# Working Through a Minibinder Interface on a RelE/ParE Family Toxin

The surface the binder covers is a mixed one. Greasy leucines and a valine lie along target helices, with lysines and glutamates among them, and beside them run an exposed strand edge and some loops. The target is a type II toxin-antitoxin system toxin of the RelE/ParE family, from Chromatiaceae; the binder is an 89-residue minibinder. Everything here, structures and outcomes alike, is computed from a model's view of the interface, not measured.

Target sequence: MRDLKKIRDRAVLAAVKLVLEQLETADTLEAIPELRKLAGASGFYRIKVGDYRIGLSISDGVLECVRCLHRRDIYKRFP

Starting binder sequence: QILGVDISRFSPRTQRRIRRLVRRYGRSPRARRLIRRTLRRMERARRAGYNPDPDLPRPPGGAPPSGRIFLSYNFLLDYLEFTLRELAQ

Predicted structure:
């Protein structure tokens, strides 16, 4: 995910890493309480990380992290 | 085989990405352990009948049981690469 290379704030990167670890260990959607659906975009979700958002796609039970953008950008550029 | 894991059943694009990560980071014993762990997780998902390789057609058996998720190979390899870059700093 190339978006992570653009983030310079180490605290944000550390928080993103913790979320990715939660996602790596999750077996069900219920194990990810921070997950929220995007309005009007079936199969697309986001997780808040400070001022950033991780945009996810979940299709047929397969999860993919698609974007990690600042909150001002993600609702314009994701999905 | 890469690090003791047969990767021949993954897509060619996935195999190329794995080989690049091994070439770039594989001199570190810690990096090799992380790569191997990820490859084993990918192979377990494939054996379970869920094919999370976006470059391959999904098996006819379809989606996993309701409420269950699998991490795509793109996600697993993205997370691995993120971790390997931190190790290399």
């Amino acid at each position: 995910m190339r978006d992570l290379k653009k983030i310079r704030d180490r605290a944000v990167l550390a928080a993103v890493k913790l979320v990715l670890e939660q996602l790596e260990t999750a077996d069900t959607l219920e194990a990810i309480p921070e997950l929220r659906k995007l309005a009007g975009a079936s199969g697309f979700y986001r997780i808040k990380v400070g001022d950033y958002r991780i945009g996810l796609s979940i299709s047929d039970g397969v999860l993919e992290c698609v974007r990690c953008l600042h909150r001002r950008d993600i609702y314009k550029r994701f999905p | 085989q890469i690090l003791g894991v047969d990767i021949s059943r993954f897509s060619p694009r996935t195999q190329r990405r794995i080989r690049r990560l091994v070439r770039r980071y594989g001199r570190s014993p810690r990096a090799r352990r992380l790569i191997r762990r990820t490859l084993r997780r990918m192979e377990r998902a494939r054996r379970a009948g869920y094919n999370p390789d976006p470059d391959l057609p999904r098996p006819p058996g379809g989606a996993p049981p309701s409420g269950r998720i699998f991490l795509s190979y793109n996600f697993l390899l993205d997370y691995l690469e993120f971790t390997l870059r931190e190790l290399a700093q």

On the target, helix residues L4, V16, K17, L20, L23 and E24 meet the binder's helix 3, strand residues V62 to C65 run beside a binder loop, and loop residues such as A26 to T28 and D60 to G61 complete the site. Each candidate below is compared with the running best, at first the starting design. A candidate predicted to be better becomes the new running best; otherwise the running best stays as it is.

## The end of helix 3 and the pairing loop

Should I prioritize F82->W when choosing which binders to make?

Prediction: Yes, prioritize it; modelled binding rises, and W82 is carried forward. Binder F82, on helix 3, packs on target L4 and K17. W82 keeps both and adds V16 and L20. The likely reason is size: a larger aromatic side chain covers more of this mostly nonpolar patch. A few contacts elsewhere, such as N74 packing on target E64, are lost without spoiling the result.

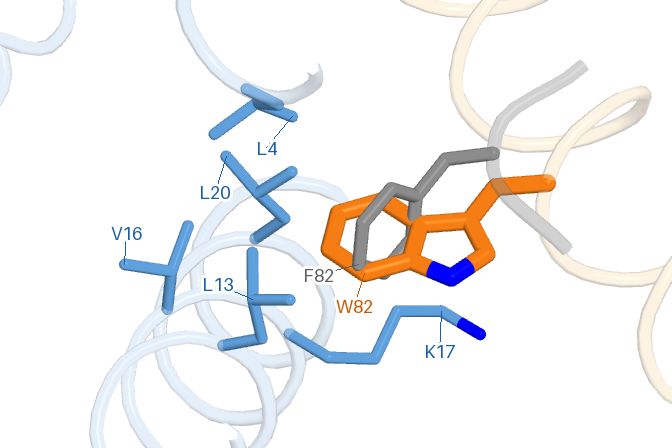
Close-up of F82->W, with the old side chain in gray, the new one in orange and target residues L4, L13, V16, K17 and L20 in blue. Dashes in these pictures mark polar contacts in a single prediction; the description keeps to bonds found in a majority of the models.

Is it correct to say that the I69->K candidate outperforms the running best in binding the target?

Prediction: Incorrect; it underperforms by a wide margin. Binder I69 sits in the loop, its backbone paired with target D27 and its side chain against D27, T28 and L29. K69 keeps the pairing, reaches A26 and I32, and even gains side-chain hydrogen bonds to the backbone of L23 and A26. The contact list therefore does not explain the drop. One inference is that a charged side chain pays a price for sitting among nonpolar neighbours.

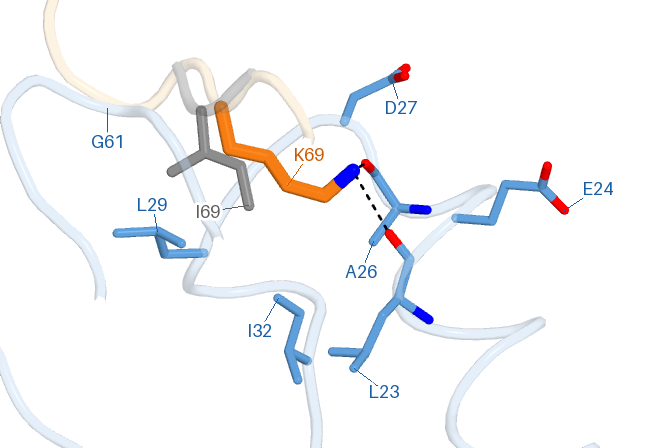
Close-up of I69->K, with target residues L23, E24, A26, D27, L29, I32 and G61.

Does F70->Y reduce the binder's affinity for the target?

Prediction: No, affinity seems steady, and F70 stays. This loop residue of the binder holds the target through its backbone, paired with G61 and L63, and Y70 keeps both pairings. Neither ring makes a steady side-chain contact, which probably explains why an added hydroxyl matters little.

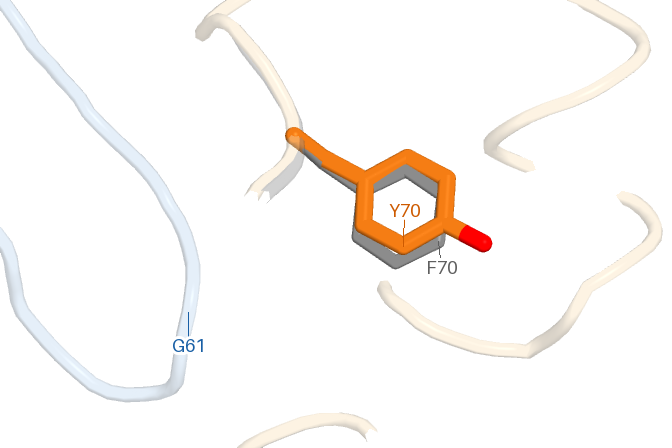
Close-up of F70->Y, with target residue G61.

Does W82->K undermine what the running best already does well against the target?

Prediction: Yes, it undermines it severely. W82 packs on target L4, V16, K17 and L20, whereas the model cannot place K82 with confidence. Lysine brings a positive charge to a nonpolar patch that already holds the target's own K17, a plausible reason for the loss.

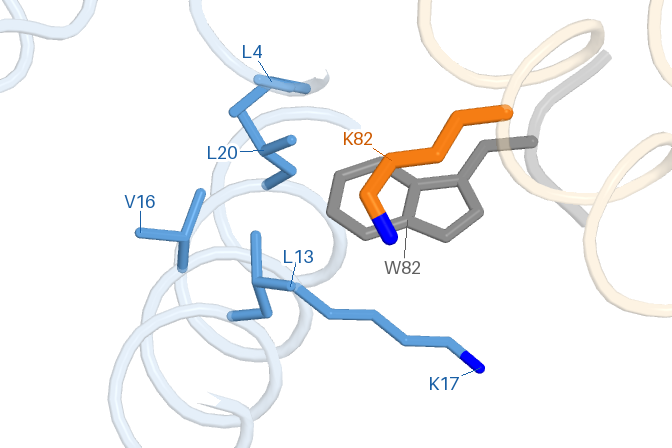
Close-up of W82->K, with target residues L4, L13, V16, K17 and L20.

## The loop beside D60 to V62

Would A63->P/R68->G/F70->T help or hurt the interaction with the target?

Prediction: Help; the candidate is expected to bind better, and all three replacements are carried forward. In the binder loop, A63 has no steady contact, while P63 packs on target D60. R68 only grazes D27, T28 and G61, and G68 keeps just a faint touch on G61. T70 retains the backbone pairing with G61 and L63 and adds packing on V62. These new contacts may contribute, but the three arrive together, so none can claim the gain.

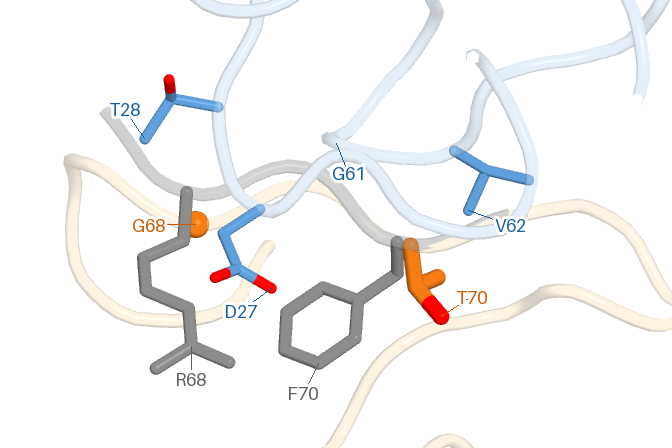
Close-up of F70->T and R68->G, with target residues D27, T28, G61 and V62.

Should I prioritize L71->M/W82->V when choosing which binders to make?

Prediction: No, deprioritize it; modelled binding falls sharply. Binder L71, in the loop, packs on target L23, E24 and L63, and W82 covers L4, V16, K17 and L20. Neither M71 nor V82 can be placed reliably. Valine is much smaller than tryptophan and would be expected to cover less of the patch, but the pair cannot be separated here.

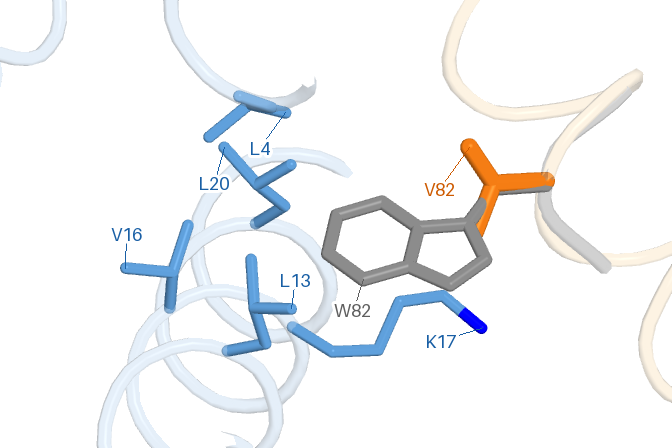
Close-up of W82->V, laid onto the earlier design's pose, with target residues L4, L13, V16, K17 and L20.

## The binder helices around E24

Is it correct to say that the P52->A/Y79->F candidate outperforms the running best in binding the target?

Prediction: Incorrect; predicted performance is on par, so P52 and Y79 stay. Binder residue 52, in a loop, makes only slight contact with target V62 either way. On helix 3, F79 packs on the same K17, L20, E21 and E24 as Y79 does. The tyrosine's hydroxyl thus seems to add little. Elsewhere, binder R37 gains a salt bridge with target E24 while N74 loses its hydrogen bond to E64.

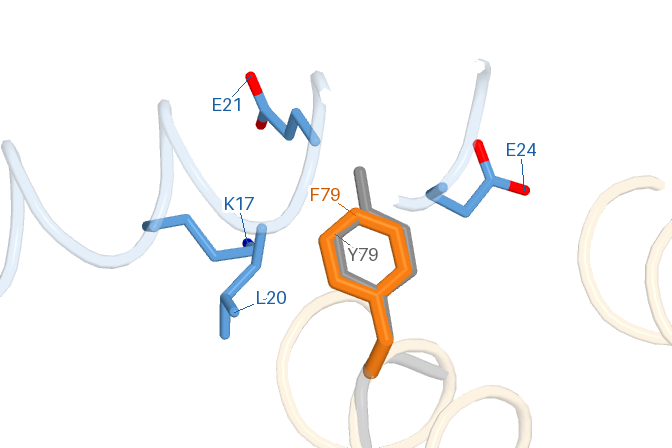
Close-up of Y79->F, with target residues K17, L20, E21 and E24.

Does R41->N reduce the binder's affinity for the target?

Prediction: Yes, affinity seems to decrease, plainly though not drastically. Binder R41, on helix 2, packs on target E24, forms a salt bridge with it and hydrogen-bonds to its backbone. N41 has no steady contact at all. Asparagine is shorter and uncharged, so it cannot replace the salt bridge. R37 forms one with E24 instead, but that does not appear to make up the difference.

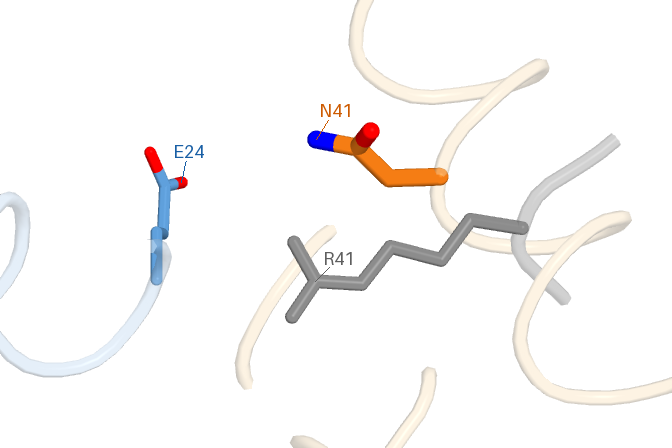
Close-up of R41->N, with target residue E24.

Does P52->A/G62->I/Y79->F undermine what the running best already does well against the target?

Prediction: Yes, it undermines it badly. Two of these replacements have already been tried as a pair on this same running best, with no predicted change, so G62->I is the likely culprit. Binder residue 62 touches nothing steadily before or after, yet the whole pose shifts: Y50 loses target G61, T70 loses V62 and W82 loses V16. Isoleucine is far bulkier than glycine, and the loop may not have room for it.

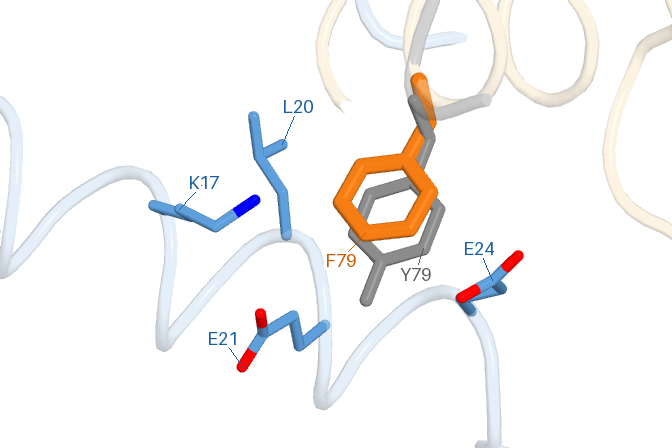
Close-up of Y79->F in the triple replacement, with target residues K17, L20, E21 and E24.

## The loop margin and position 70

Would R58->P/Y73->N help or hurt the interaction with the target?

Prediction: Help; the candidate is expected to bind better, and both replacements are carried forward. The contacts do not say why. Binder R58, in a loop, gives up a salt bridge with target D60, and P58 makes no steady contact. Residue 73, at helix 3, has none before or after. With no separate test of either, the credit stays unassigned.

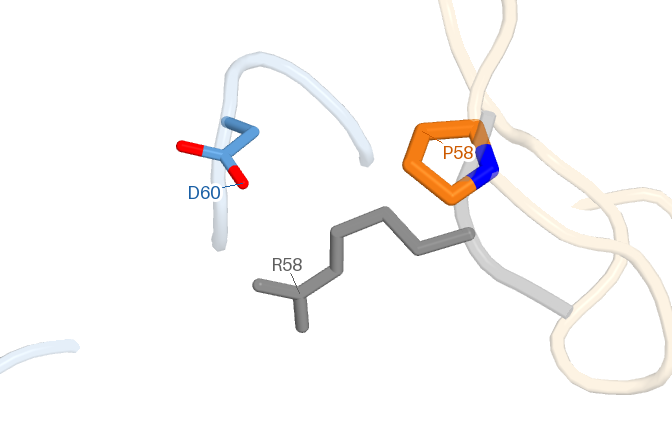
Close-up of R58->P, with target residue D60.

Should I prioritize T70->F when choosing which binders to make?

Prediction: No, deprioritize it; modelled binding falls. F70 keeps the backbone pairing with target G61 and L63 but loses the packing on V62, and neighbouring I69 no longer packs on D27. This restores the starting residue in a changed loop, so it suggests that threonine contributes to the earlier triple's gain. Its smaller side chain may simply suit the spot beside V62 better.

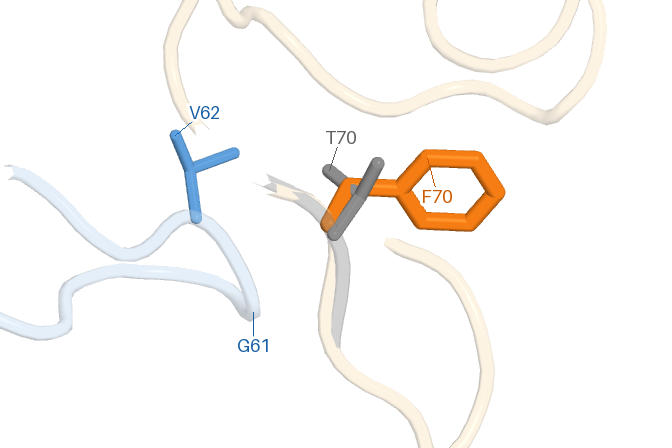
Close-up of T70->F, with target residues G61 and V62.

## The middle of helix 3

Is it correct to say that the Y79->K candidate outperforms the running best in binding the target?

Prediction: Correct; it is predicted to outperform it, and K79 is carried forward. Binder Y79 packs on target K17, L20, E21 and E24. K79 keeps all but K17 and forms salt bridges with E21 and E24, although R41 loses its own salt bridge with E24. A long, positively charged side chain is a natural partner for two acidic residues, which probably helps.

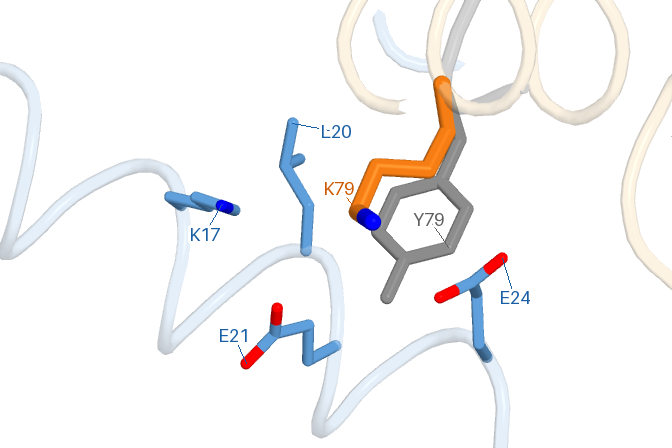
Close-up of Y79->K, with target residues K17, L20, E21 and E24.

Does F75->Y reduce the binder's affinity for the target?

Prediction: Yes, affinity seems to decrease greatly. Binder F75 packs on target L20, L23, E24, L63 and C65. Y75 gains a side-chain hydrogen bond to the backbone of L20 but no longer packs on L23 or L63. The added hydroxyl is polar, and the mostly nonpolar surroundings probably tolerate it poorly. N74 also loses its hydrogen bond to E64, and K79 its salt bridge with E21.

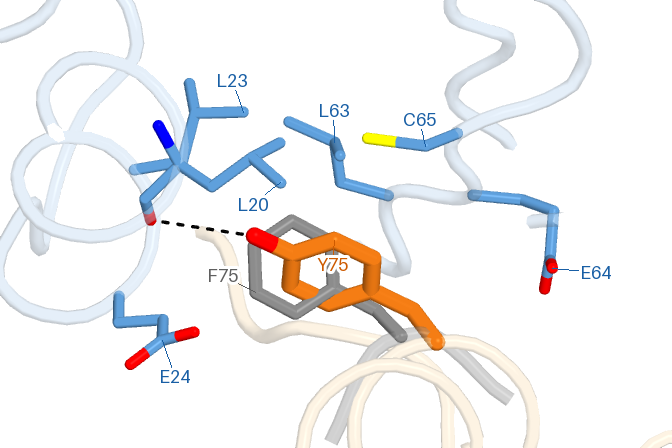
Close-up of F75->Y, with target residues L20, L23, E24, L63, E64 and C65.

Does F75->L undermine what the running best already does well against the target?

Prediction: Yes, it undermines it heavily. Of the five target residues F75 packs on, L75 keeps only C65. Leucine is nonpolar too, so greasiness alone does not seem to be enough; the smaller side chain, without a ring, probably fills less of the site. R41 regains a salt bridge with target E24, to no evident benefit.

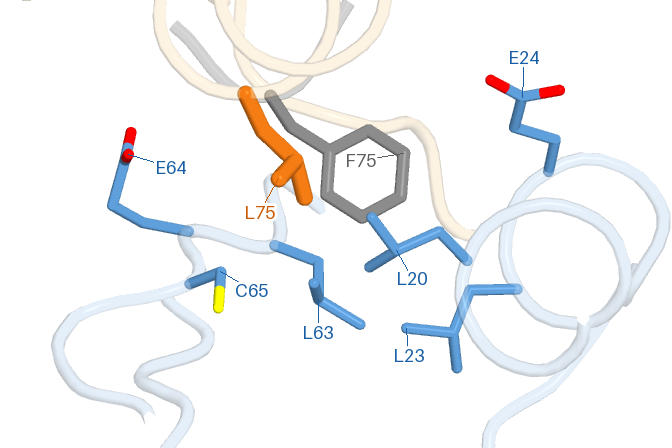
Close-up of F75->L, with target residues L20, L23, E24, L63, E64 and C65.

## The loop along the strand edge

Would Y50->A/S72->G/E86->K help or hurt the interaction with the target?

Prediction: Hurt, and by a large margin. Binder Y50 packs on target G61 and V62, while A50 reaches neither. G72 keeps the backbone pairing with L63 but drops the packing on E64. On helix 3, E86 has a salt bridge with target K17, and K86 puts like charge there instead. Each loss could matter, and the blame cannot be divided among them.

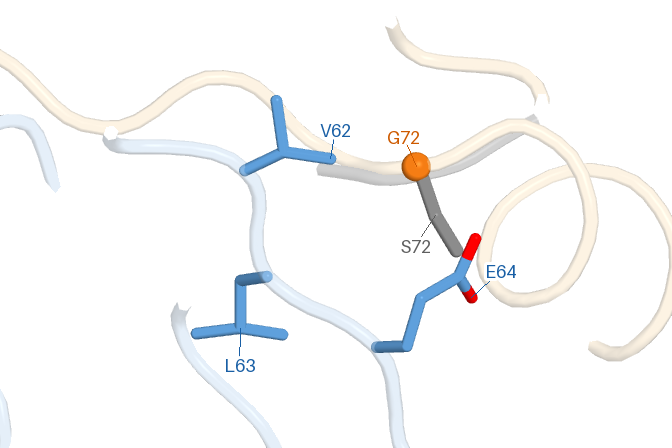
Close-up of S72->G, with target residues V62, L63 and E64.

Should I prioritize N51->D/I69->K/L71->F when choosing which binders to make?

Prediction: No, deprioritize it; modelled binding falls steeply. Binder I69 packs on target A26, D27, T28 and L29, L71 packs on L23, E24 and L63, and N51 only grazes V62. None of the three new residues can be placed with confidence. I69->K is also predicted to do great harm by itself in an earlier running best, so it may account for much of this. The share of the other two is unknown.

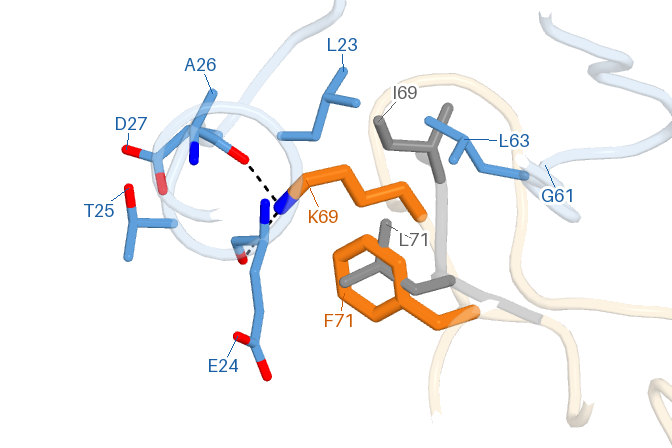
Close-up of I69->K and L71->F, with target residues L23, E24, T25, A26, D27, G61 and L63.

Is it correct to say that the S72->M candidate outperforms the running best in binding the target?

Prediction: Incorrect; it is predicted to underperform by far. Binder S72 pairs through its backbone with target L63 and packs on E64, while M72 has no reliable placement. Methionine is larger and nonpolar, a doubtful match for a site beside an acidic residue.

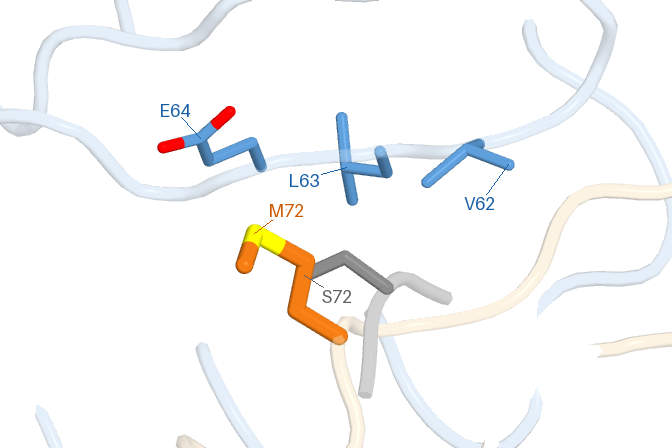
Close-up of S72->M, with target residues V62, L63 and E64.

## Position 79 and the acidic pair

Does K79->Q reduce the binder's affinity for the target?

Prediction: No, affinity seems steady, and K79 stays. Q79 still packs on target L20 and E24 and replaces the salt bridges with a hydrogen bond to E24, losing E21. Since an uncharged side chain does about as well, the positive charge seems less essential than the salt bridges suggest; a long polar side chain may be enough.

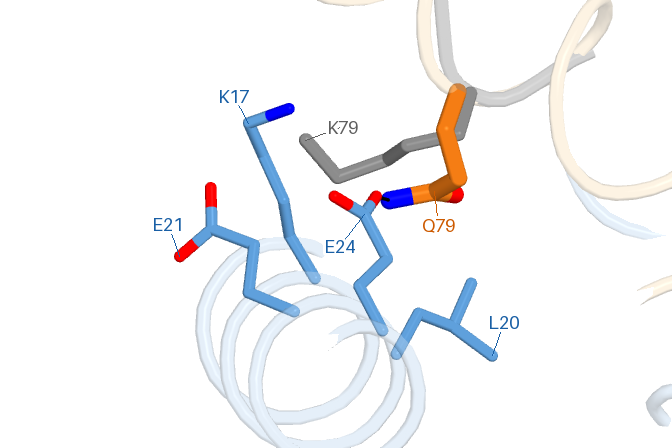
Close-up of K79->Q, with target residues K17, L20, E21 and E24.

## The overall best design

The overall best is the running best with K79. It carries F82->W, A63->P/R68->G/F70->T, R58->P/Y73->N and Y79->K, and is predicted to bind far better than the starting design.

Final binder sequence: QILGVDISRFSPRTQRRIRRLVRRYGRSPRARRLIRRTLRRMERARRAGYNPDPDLPPPPGGPPPSGGITLSNNFLLDKLEWTLRELAQ

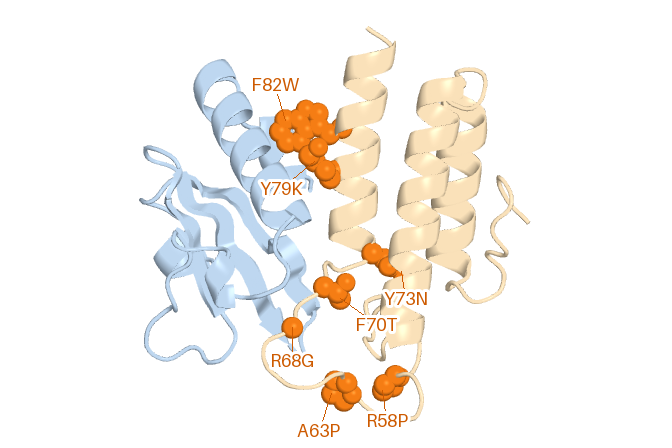
The whole final complex, with the target in pale blue, the binder in pale orange and the side chains that differ from the start as orange spheres.

## What this target wants from a binder

The predictions favor large aromatic side chains at two helix 3 positions. At 82, tryptophan is preferred over phenylalanine for covering target L4, V16, K17 and L20, and lysine is to be avoided. At 75, phenylalanine is needed against L20, L23, L63 and C65; a hydroxyl or a smaller side chain is predicted to cost a great deal.

Between them, position 79 faces target E21 and E24. It favors a long polar side chain, with lysine and glutamine about equal. On helix 2, arginine at 41 is worth keeping for its hold on E24.

The loop pairs with the target through its backbone, so side chains there should fit without disturbing it. The predictions favor isoleucine at 69, threonine over phenylalanine at 70 in the final loop, and small serine rather than methionine at 72. Glycine at 62 looks worth keeping, since isoleucine there appears to shift the whole pose.

Other positions are less certain. Leucine at 71, tyrosine at 50 and glutamate at 86 make sensible contacts, but they are changed only alongside other residues. The replacements at 58, 63, 68 and 73 belong to favorable groups, and their separate worth is unknown.